Substitutions in a nanobody against a Daphnia RGS domain-containing protein

The target, an RGS domain-containing protein from Daphnia (possibly a single domain of it): MRILNIKSGFLRRRISESPLSTRPQPEEAQKWAESFAVLMASKYGSSLYRAFLLREFSNENLEFWLAVEEYKNSKPQKMAAKAQQIYNDFVAVQASKEVNLDSETRLITLTNVQSNNPDQHVFDRAQRRIQHMMERDSYLRFLQSELFLELVRNERCSASTS

The starting nanobody, numbered sequentially along its chain: QVQLVESGGALVQPGGSLRLSCAASGFILRTYKTRWYRQAPGKEREWVAGIRSSSGETKYEDSVKGRFTISRDDARNTVYLQMNSLKPEDTAVYYCAKDGRPSSEPYGTYWGQGTQVTVSS

Structure prediction before any mutation:
């Protein structure tokens, strides 16, 4: 058995590549099971969940959720363009990363995007529905995955040999 | 009623082939992303392959790439998983799943009953 020690990285704030993402303590990781919100508040946790969703071919759900969070924090003068981009990428029928929304939610979202003055709430209903879908399915599977359990048990990561 | 019914699971020898079917009723299958999962005894359920809704884009888990092919027959409202070059590690119950669509409750993934694939070793 080989022991793999990948704990360190460079502190590179000025470079676009990821800076240090230190492995959380088991107690910190355990808190992610308290709620989806706690998981998303952790940069390491949300990145790990994204990796899990990529494996399940369901990463569009988290990507949409995160895009909406970023949208809600954008400057008002940029909101119209960002809303249209999010709609085209995730919400439109046959979008490349189409998330699974009912027709009523899709219509409400389109109406909001097409308004003269879209606000931070354009995607609230759609985001809630996608969050609830993840919370009742893939989030629960993530909490049972070896990706998550290895952190809680403080086991070495099997993917770190290169 | 939304229903997914898997069939085609069998006992096969290593190197053999098998085609699984997932017949959908109560919804139009091509308007949903459809995925195949599998679960070996004592292991977590793992994703195997997926096909996106209208675009038909497919994706595969690394260990099955080149051996498994997911496809969809819109006229029969059915998704298939063609499995070639089967290995003992492919032994599992195979499940067809679609992403939920929020309308009436419940939200979440809808699963079929599963079909057993056994590759003798």
């Amino acid at each position: 058995m080989r022991i793999l020690n990948i704990k360190s990285g460079f502190l590179r704030r000025r470079i676009s590549e990821s800076p240090l993402s230190t492995r959380p303590q088991p107690e910190e990781a355990q808190k992610w099971a308290e709620s989806f919100a706690v998981l998303m508040a952790s940069k390491y946790g949300s990145s790990l969940y994204r990796a899990f969703l990529l494996r399940e071919f369901s990463n569009e759900n988290l990507e949409f959720w995160l895009a909406v969070e970023e949208y809600k924090n954008s400057k008002p003068q940029k909101m119209a363009a960002k809303a249209q981009q999010i709609y085209n990428d995730f919400v439109a029928v046959q979008a490349s990363k189409e998330v699974n929304l009912d027709s009523e939610t899709r219509l409400i979202t389109l109406t909001n995007v097409q308004s003269n003055n879209p606000d931070q709430h354009v995607f609230d209903r759609a985001q809630r529905r996608i969050q609830h879908m993840m919370e009742r399915d893939s989030y629960l599977r993530f909490l049972q995955s070896e990706l998550f359990l290895e952190l809680v048990r403080n086991e070495r990561c099997s993917a770190s040999t290169s | 009623q939304v229903q997914l019914v898997e069939s085609g699971g069998a006992l096969v020898q290593p190197g053999g082939s098998l085609r699984l079917s997932c017949a959908a009723s109560g919804f139009i299958l091509r308007t949903y992303k459809t995925r195949w999962y599998r679960q070996a005894p004592g292991k977590e359920r793992e994703w195997v392959a997926g096909i996106r809704s209208s675009s038909g884009e497919t994706k595969y888990e690394d260990s099955v790439k080149g051996r498994f092919t997911i496809s969809r027959d819109d006229a029969r409202n059915t998704v298939y998983l063609q499995m070639n070059s089967l290995k003992p590690e492919d032994t599992a119950v195979y499940y067809c799943a679609k992403d939920g669509r929020p309308s009436s409750e419940p939200y979440g993934t809808y699963w079929g009953q599963g079909t057993q694939v056994t590759v003798s070793s």

Every structure and effect described here is a prediction, and none rests on a measurement.

1. The first variant combines D99N and R101T in the binder's CDR3. In the starting design, our baseline, Asp99 grazes target Asn100, while Arg101 hydrogen-bonds to that residue and packs against it. The pair is expected to reduce affinity and is dropped. No reliable bound structure emerges. Losing the arginine's contact is a plausible cause, but the two effects cannot be separated.

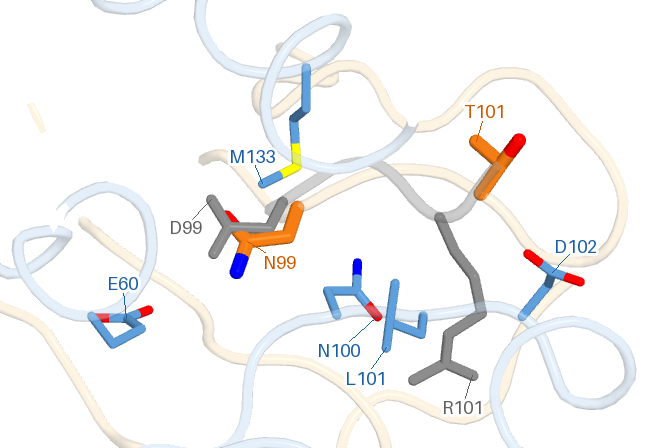
R101T and D99N are laid onto the baseline pose, with old side chains gray, new ones orange, and target residues, including Glu60 and Asn100, blue. Each close-up shows one of several predicted models, with close polar atoms joined by dashes; only those that persist from model to model count as bonds in the text.

2. K33H replaces a CDR1 lysine that forms a salt bridge with target Glu60, lies against target Phe57 and hydrogen-bonds to its backbone. The calculation strongly disfavors this variant, so Lys33 stays. The binding geometry becomes uncertain. Histidine is shorter than lysine and mostly neutral, so it probably supplies neither the reach nor the charge that Glu60 calls for.

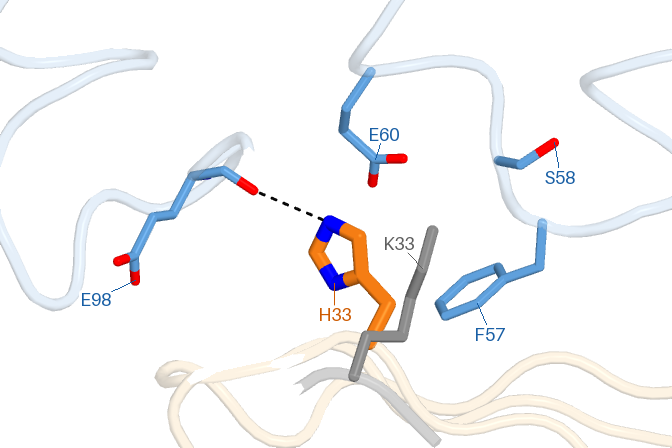
K33H is shown with target Phe57, Ser58, Glu60 and Glu98.

3. Y32I comes with S103G. Binder Tyr32, in CDR1, only brushes target Asn100, and binder Ser103, in CDR3, has no consistent partner. This variant is predicted to bind better and becomes the baseline. Ile32 now packs against Asn100, while Gly103 still lacks a stable contact. The compact, branched side chain may fit more snugly than the ring, although a contribution from the more flexible glycine cannot be excluded.

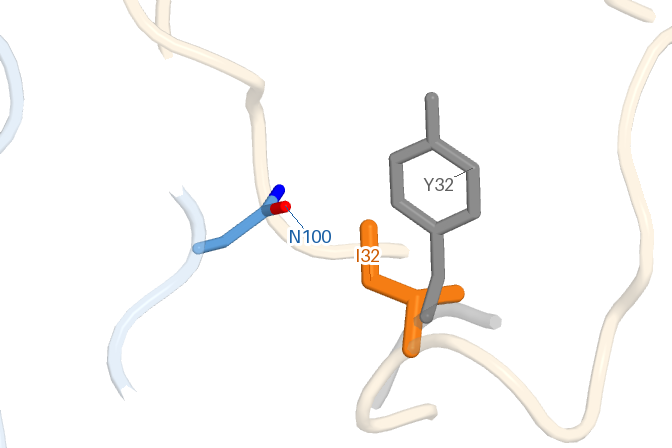
Y32I is shown beside target Asn100.

4. R101T is now paired with T109K in CDR3. Binder Arg101 hydrogen-bonds to target Asn100 and rests against both it and Leu101; binder Thr109 hydrogen-bonds to target Asp137. The combination is expected to hurt and is set aside. Thr101 scarcely reaches Asn100, and Lys109 sits near the positive charge of target Arg141. Lost contacts and repulsion probably outweigh gains elsewhere, such as a hydrogen bond from binder Ser54 to target Glu98.

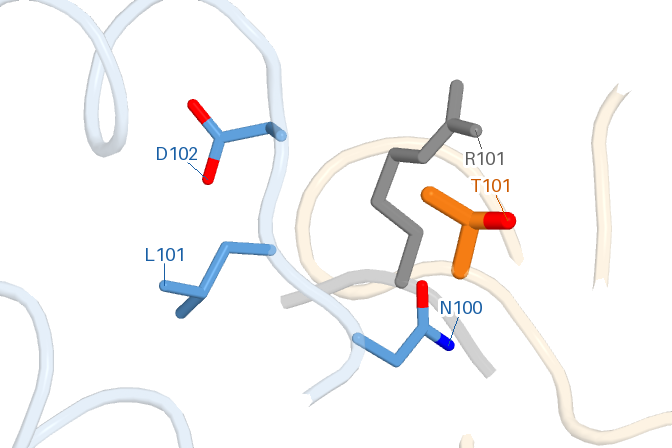
R101T appears with target Asn100, Leu101 and Asp102.

5. R52N changes a CDR2 arginine that lies against target Phe57 and forms another salt bridge with target Glu60. The variant is predicted to bind far worse, and Arg52 is retained. Asn52 still packs against Phe57, but the salt bridge is gone, and binder Asp99 now lies near target Asp137 instead of Glu60. This single substitution suggests that packing alone is insufficient here and that the long, positive side chain matters.

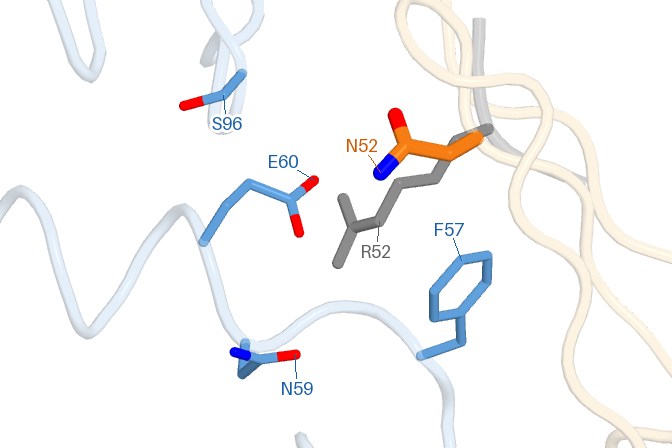
R52N is shown among target Phe57, Asn59, Glu60 and Ser96.

6. I51M alters the neighboring CDR2 residue, which makes only glancing contact with target Phe57. Predicted affinity is essentially unchanged, and the baseline keeps Ile51. Methionine touches Phe57 just as lightly, so exchanging these similarly sized hydrophobic residues seems to matter little to the interface.

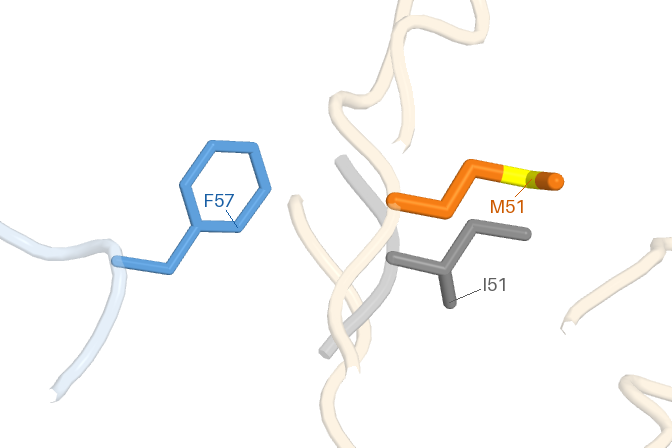
I51M is shown next to target Phe57.

7. R35D, E57D and R101L change all three binder loops. Arg35 sits near target Arg141, binder Glu57 grazes target Phe57, and Arg101 contacts target Asn100 and Leu101. Together the substitutions are expected to reduce affinity sharply, and none is kept. The binder cannot be placed with confidence. Leucine cannot make Arg101's side-chain hydrogen bond, and Asp35 brings negative charge toward an acidic patch, but either explanation is tentative.

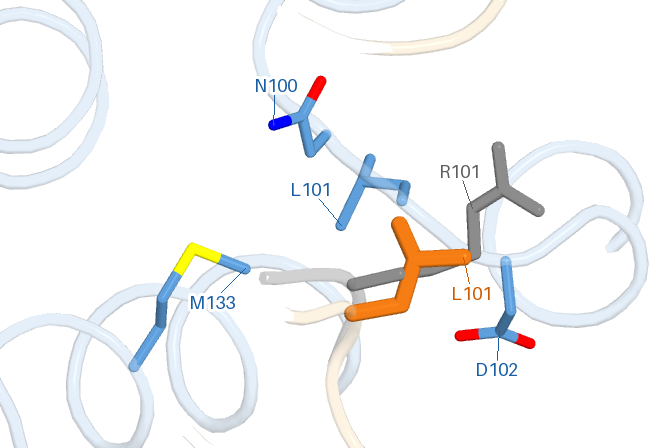
R101L appears with target Asn100, Leu101, Asp102 and Met133.

8. I51F and R52W put two aromatic residues into CDR2. Ile51 has marginal contact with target Phe57, whereas Arg52 packs against it and pairs with target Glu60. This variant is heavily disfavored by the calculation, leaving the baseline as it is. Its contacts cannot be assigned reliably. Tryptophan, like asparagine, removes the charge at position 52, and the added bulk may also crowd the loop.

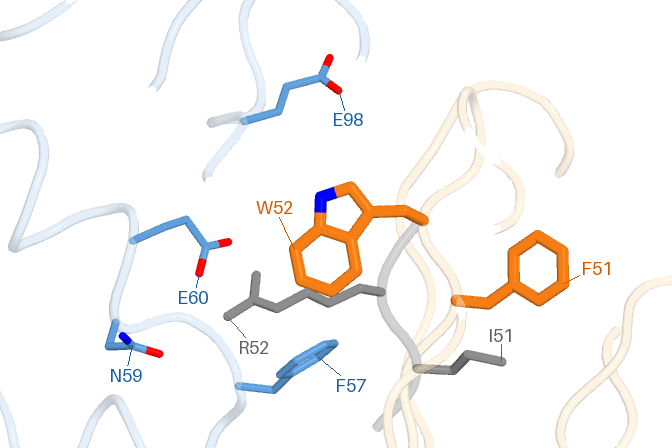
R52W and I51F are shown with target Phe57, Asn59, Glu60 and Glu98.

9. R52N returns alongside D99G. Both binder residues lie near target Glu60, Arg52 as a salt-bridge partner and Asp99 as a like charge. The pair is expected to hurt greatly and is discarded. No dependable pose is found. Whatever repulsion is relieved by removing Asp99, it apparently cannot make up for the missing arginine.

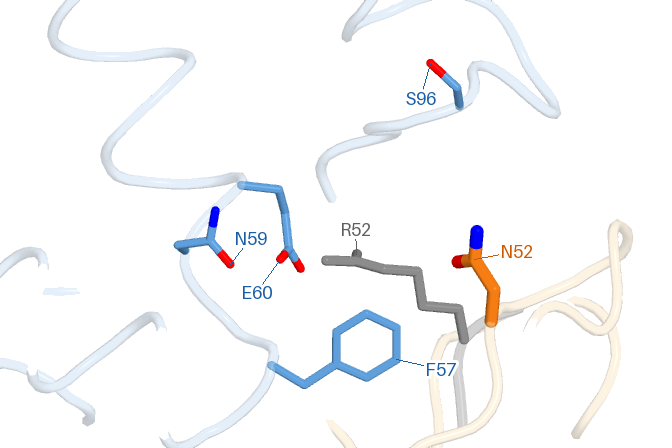
R52N is drawn with target Phe57, Asn59, Glu60 and Ser96.

10. R35Y replaces the CDR1 arginine that sits close to the like charge of target Arg141. Predicted binding is much worse, so Arg35 remains. Tyr35 only brushes target Glu56. Contacts also shift in CDR3, where binder Arg101 loses its hydrogen bond to target Asn100 and binder Pro102 moves from target Met133 to Asn100. Arg35 may help position the binder against the nearby acidic residues, so an apparent charge conflict is not enough to make a residue dispensable.

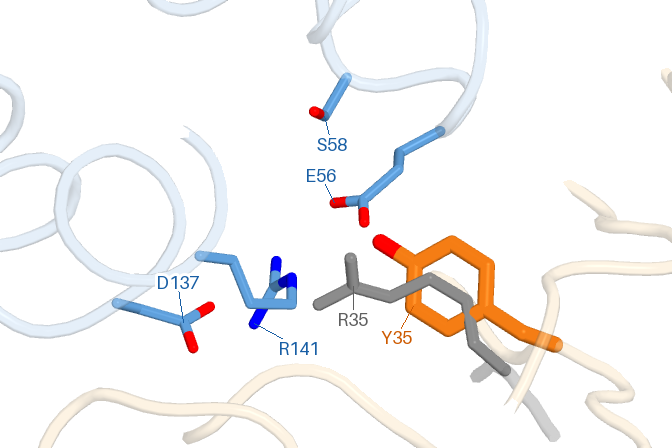
R35Y is shown among target Glu56, Ser58, Asp137 and Arg141.

11. G50L, R52G and S54F all fall in CDR2. Gly50 lightly touches target Phe57, Arg52 engages target Phe57 and Glu60, and Ser54 has no persistent contact in this baseline. The calculation strongly disfavors the set, and it is not carried forward. The bound arrangement is unclear. Loss of Arg52 could be sufficient to explain the result, so we learn little about the two larger hydrophobic residues.

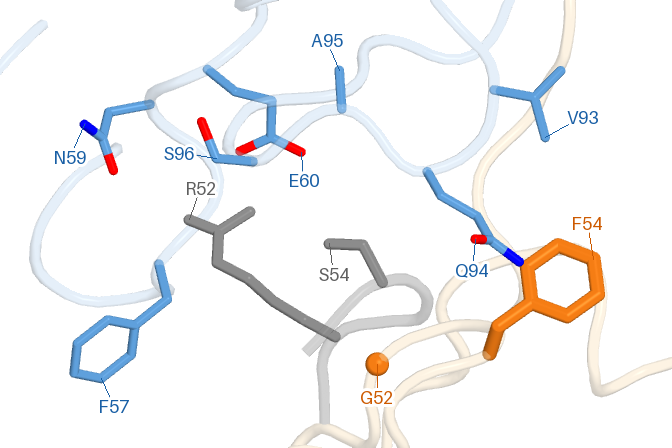
R52G and S54F appear with target residues including Phe57, Glu60 and Gln94.

12. D99G and G100S alter adjacent CDR3 positions. Asp99 lies near target Glu60, and binder Gly100 hydrogen-bonds through its backbone to target Asn100. A large reduction in affinity is expected, and the baseline stands. There is no trustworthy pose to inspect. Moving a glycine changes which backbone shapes are accessible, which might disturb the loop's approach to Asn100.

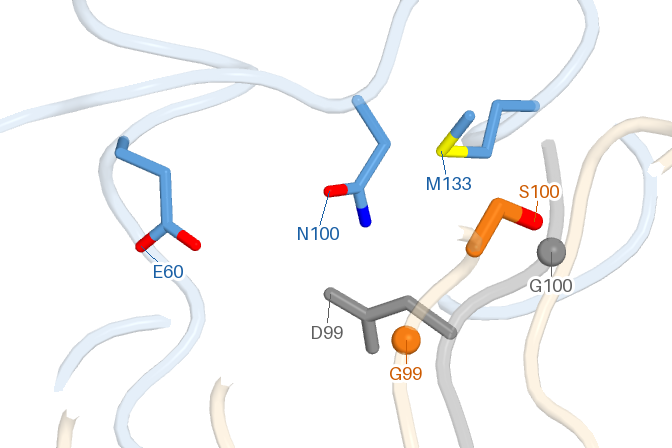
G100S and D99G are shown with target Glu60, Asn100 and Met133.

13. E57I replaces the binder's CDR2 glutamate, which barely reaches target Phe57. The substitution is expected to enhance affinity and joins the baseline. Ile57 packs against target Ser96, and binder Ser54 gains a hydrogen bond to the backbone of target Gln94. The benefit belongs to this one substitution and probably reflects closer packing, perhaps aided by removing a negative charge near an acidic surface.

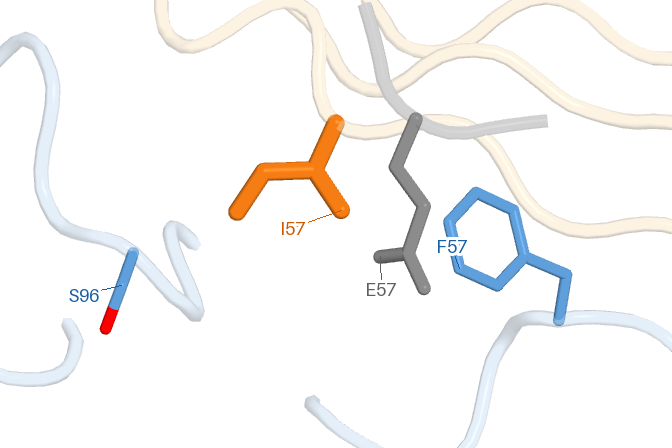
E57I is shown with target Phe57 and Ser96.

14. D99H is combined with T109R. Binder Asp99 still neighbors target Glu60, while binder Thr109 hydrogen-bonds to target Asp137 through both backbone and side chain. The variant is predicted to bind far worse and is not adopted. Its placement on the target is unresolved. Arg109 may sacrifice threonine's short-range bonding and approach target Arg141, as lysine does, but the loss of Asp99 could also be responsible.

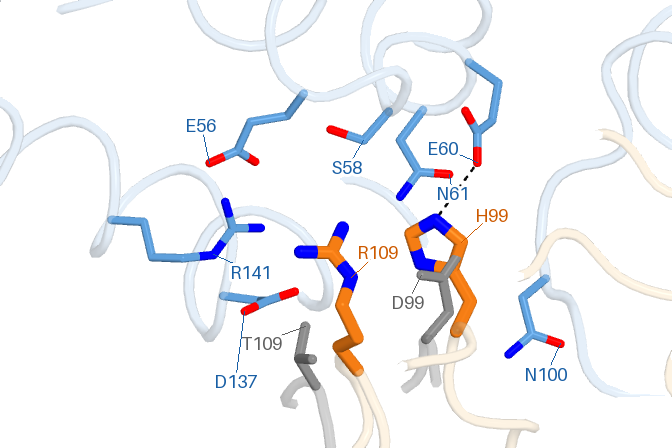
D99H and T109R appear with target residues including Glu60, Asp137 and Arg141.

15. G56D in CDR2 accompanies G100M and Y107V in CDR3. Gly56 has no regular partner, Gly100 makes its backbone hydrogen bond to target Asn100, and Tyr107 skims target Met133 and Arg136. The combination is expected to help and becomes the baseline. Val107 packs against target Asn100, Leu101 and Asp102, Met100 preserves the backbone bond, and Asp56 finds no lasting contact. Binder Arg30 gains a salt bridge with target Glu98, binder Ile32 packs against that glutamate, and binder Tyr37 hydrogen-bonds to target Glu56. Some contacts disappear, including binder Lys33's packing against target Phe57. Valine's new fit is a plausible source of the gain, though no variant isolates it.

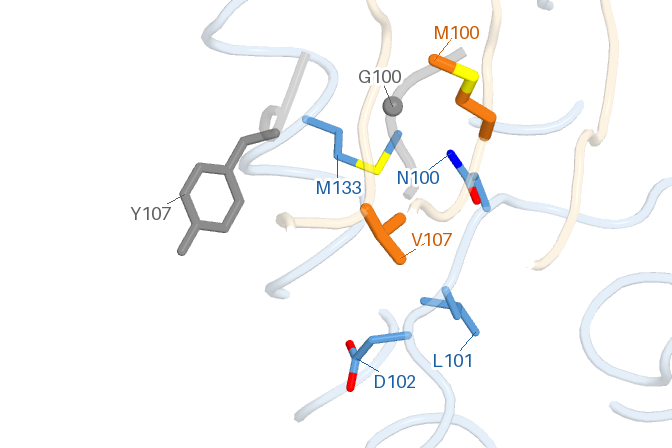
Y107V and G100M are shown with target Asn100, Leu101, Asp102 and Met133, with the previous binder laid onto the new pose.

The best design overall carries Y32I, G56D, E57I, G100M, S103G and Y107V. It is predicted to bind far better than the starting nanobody, and its interface is modelled with confidence.

Its sequence: QVQLVESGGALVQPGGSLRLSCAASGFILRTIKTRWYRQAPGKEREWVAGIRSSSDITKYEDSVKGRFTISRDDARNTVYLQMNSLKPEDTAVYYCAKDMRPGSEPVGTYWGQGTQVTVSS

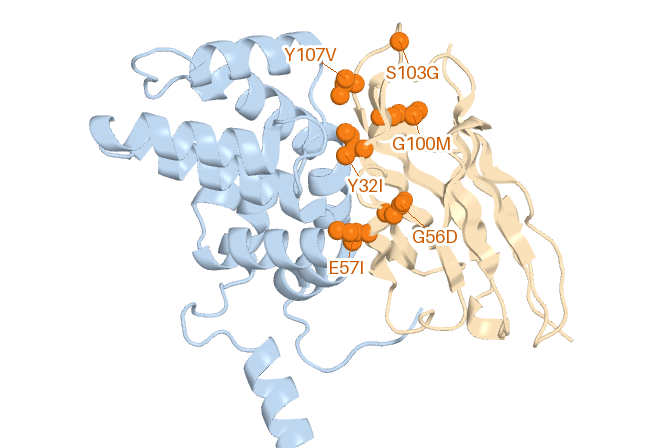
The whole final complex shows the target in pale blue and the binder in pale orange, with side chains that differ from the start as orange spheres.

Against this target, the predictions favor long, positive side chains at binder positions 33 and 52, where lysine and arginine pair with target Glu60. They also favor keeping binder Arg35, which in the final model hydrogen-bonds to target Ser58. Binder Trp47, Arg52 and Lys59 pack around target Phe57, while framework Tyr37, Glu44 and Trp111 reach target Glu56, Glu146 and Asp137, respectively. Of this group, only Arg52 is tested by substitution.

Around that core, the calculation prefers compact, branched hydrophobic side chains on the binder: Ile57 against target Ser96, and Ile32 and Val107 along the target loop containing Asn100. The evidence is cleanest for Ile57, since the others arrive with additional substitutions. Binder position 100 accepts glycine or methionine, both of which keep the backbone hydrogen bond to target Asn100.

The predictions argue most clearly against removing the binder's positive charges at 33, 35 and 52. With less certainty, because they are seen only in combination, they also disfavor replacing binder Asp99, shortening binder Arg101, or putting a long, positive side chain at position 109, near target Arg141.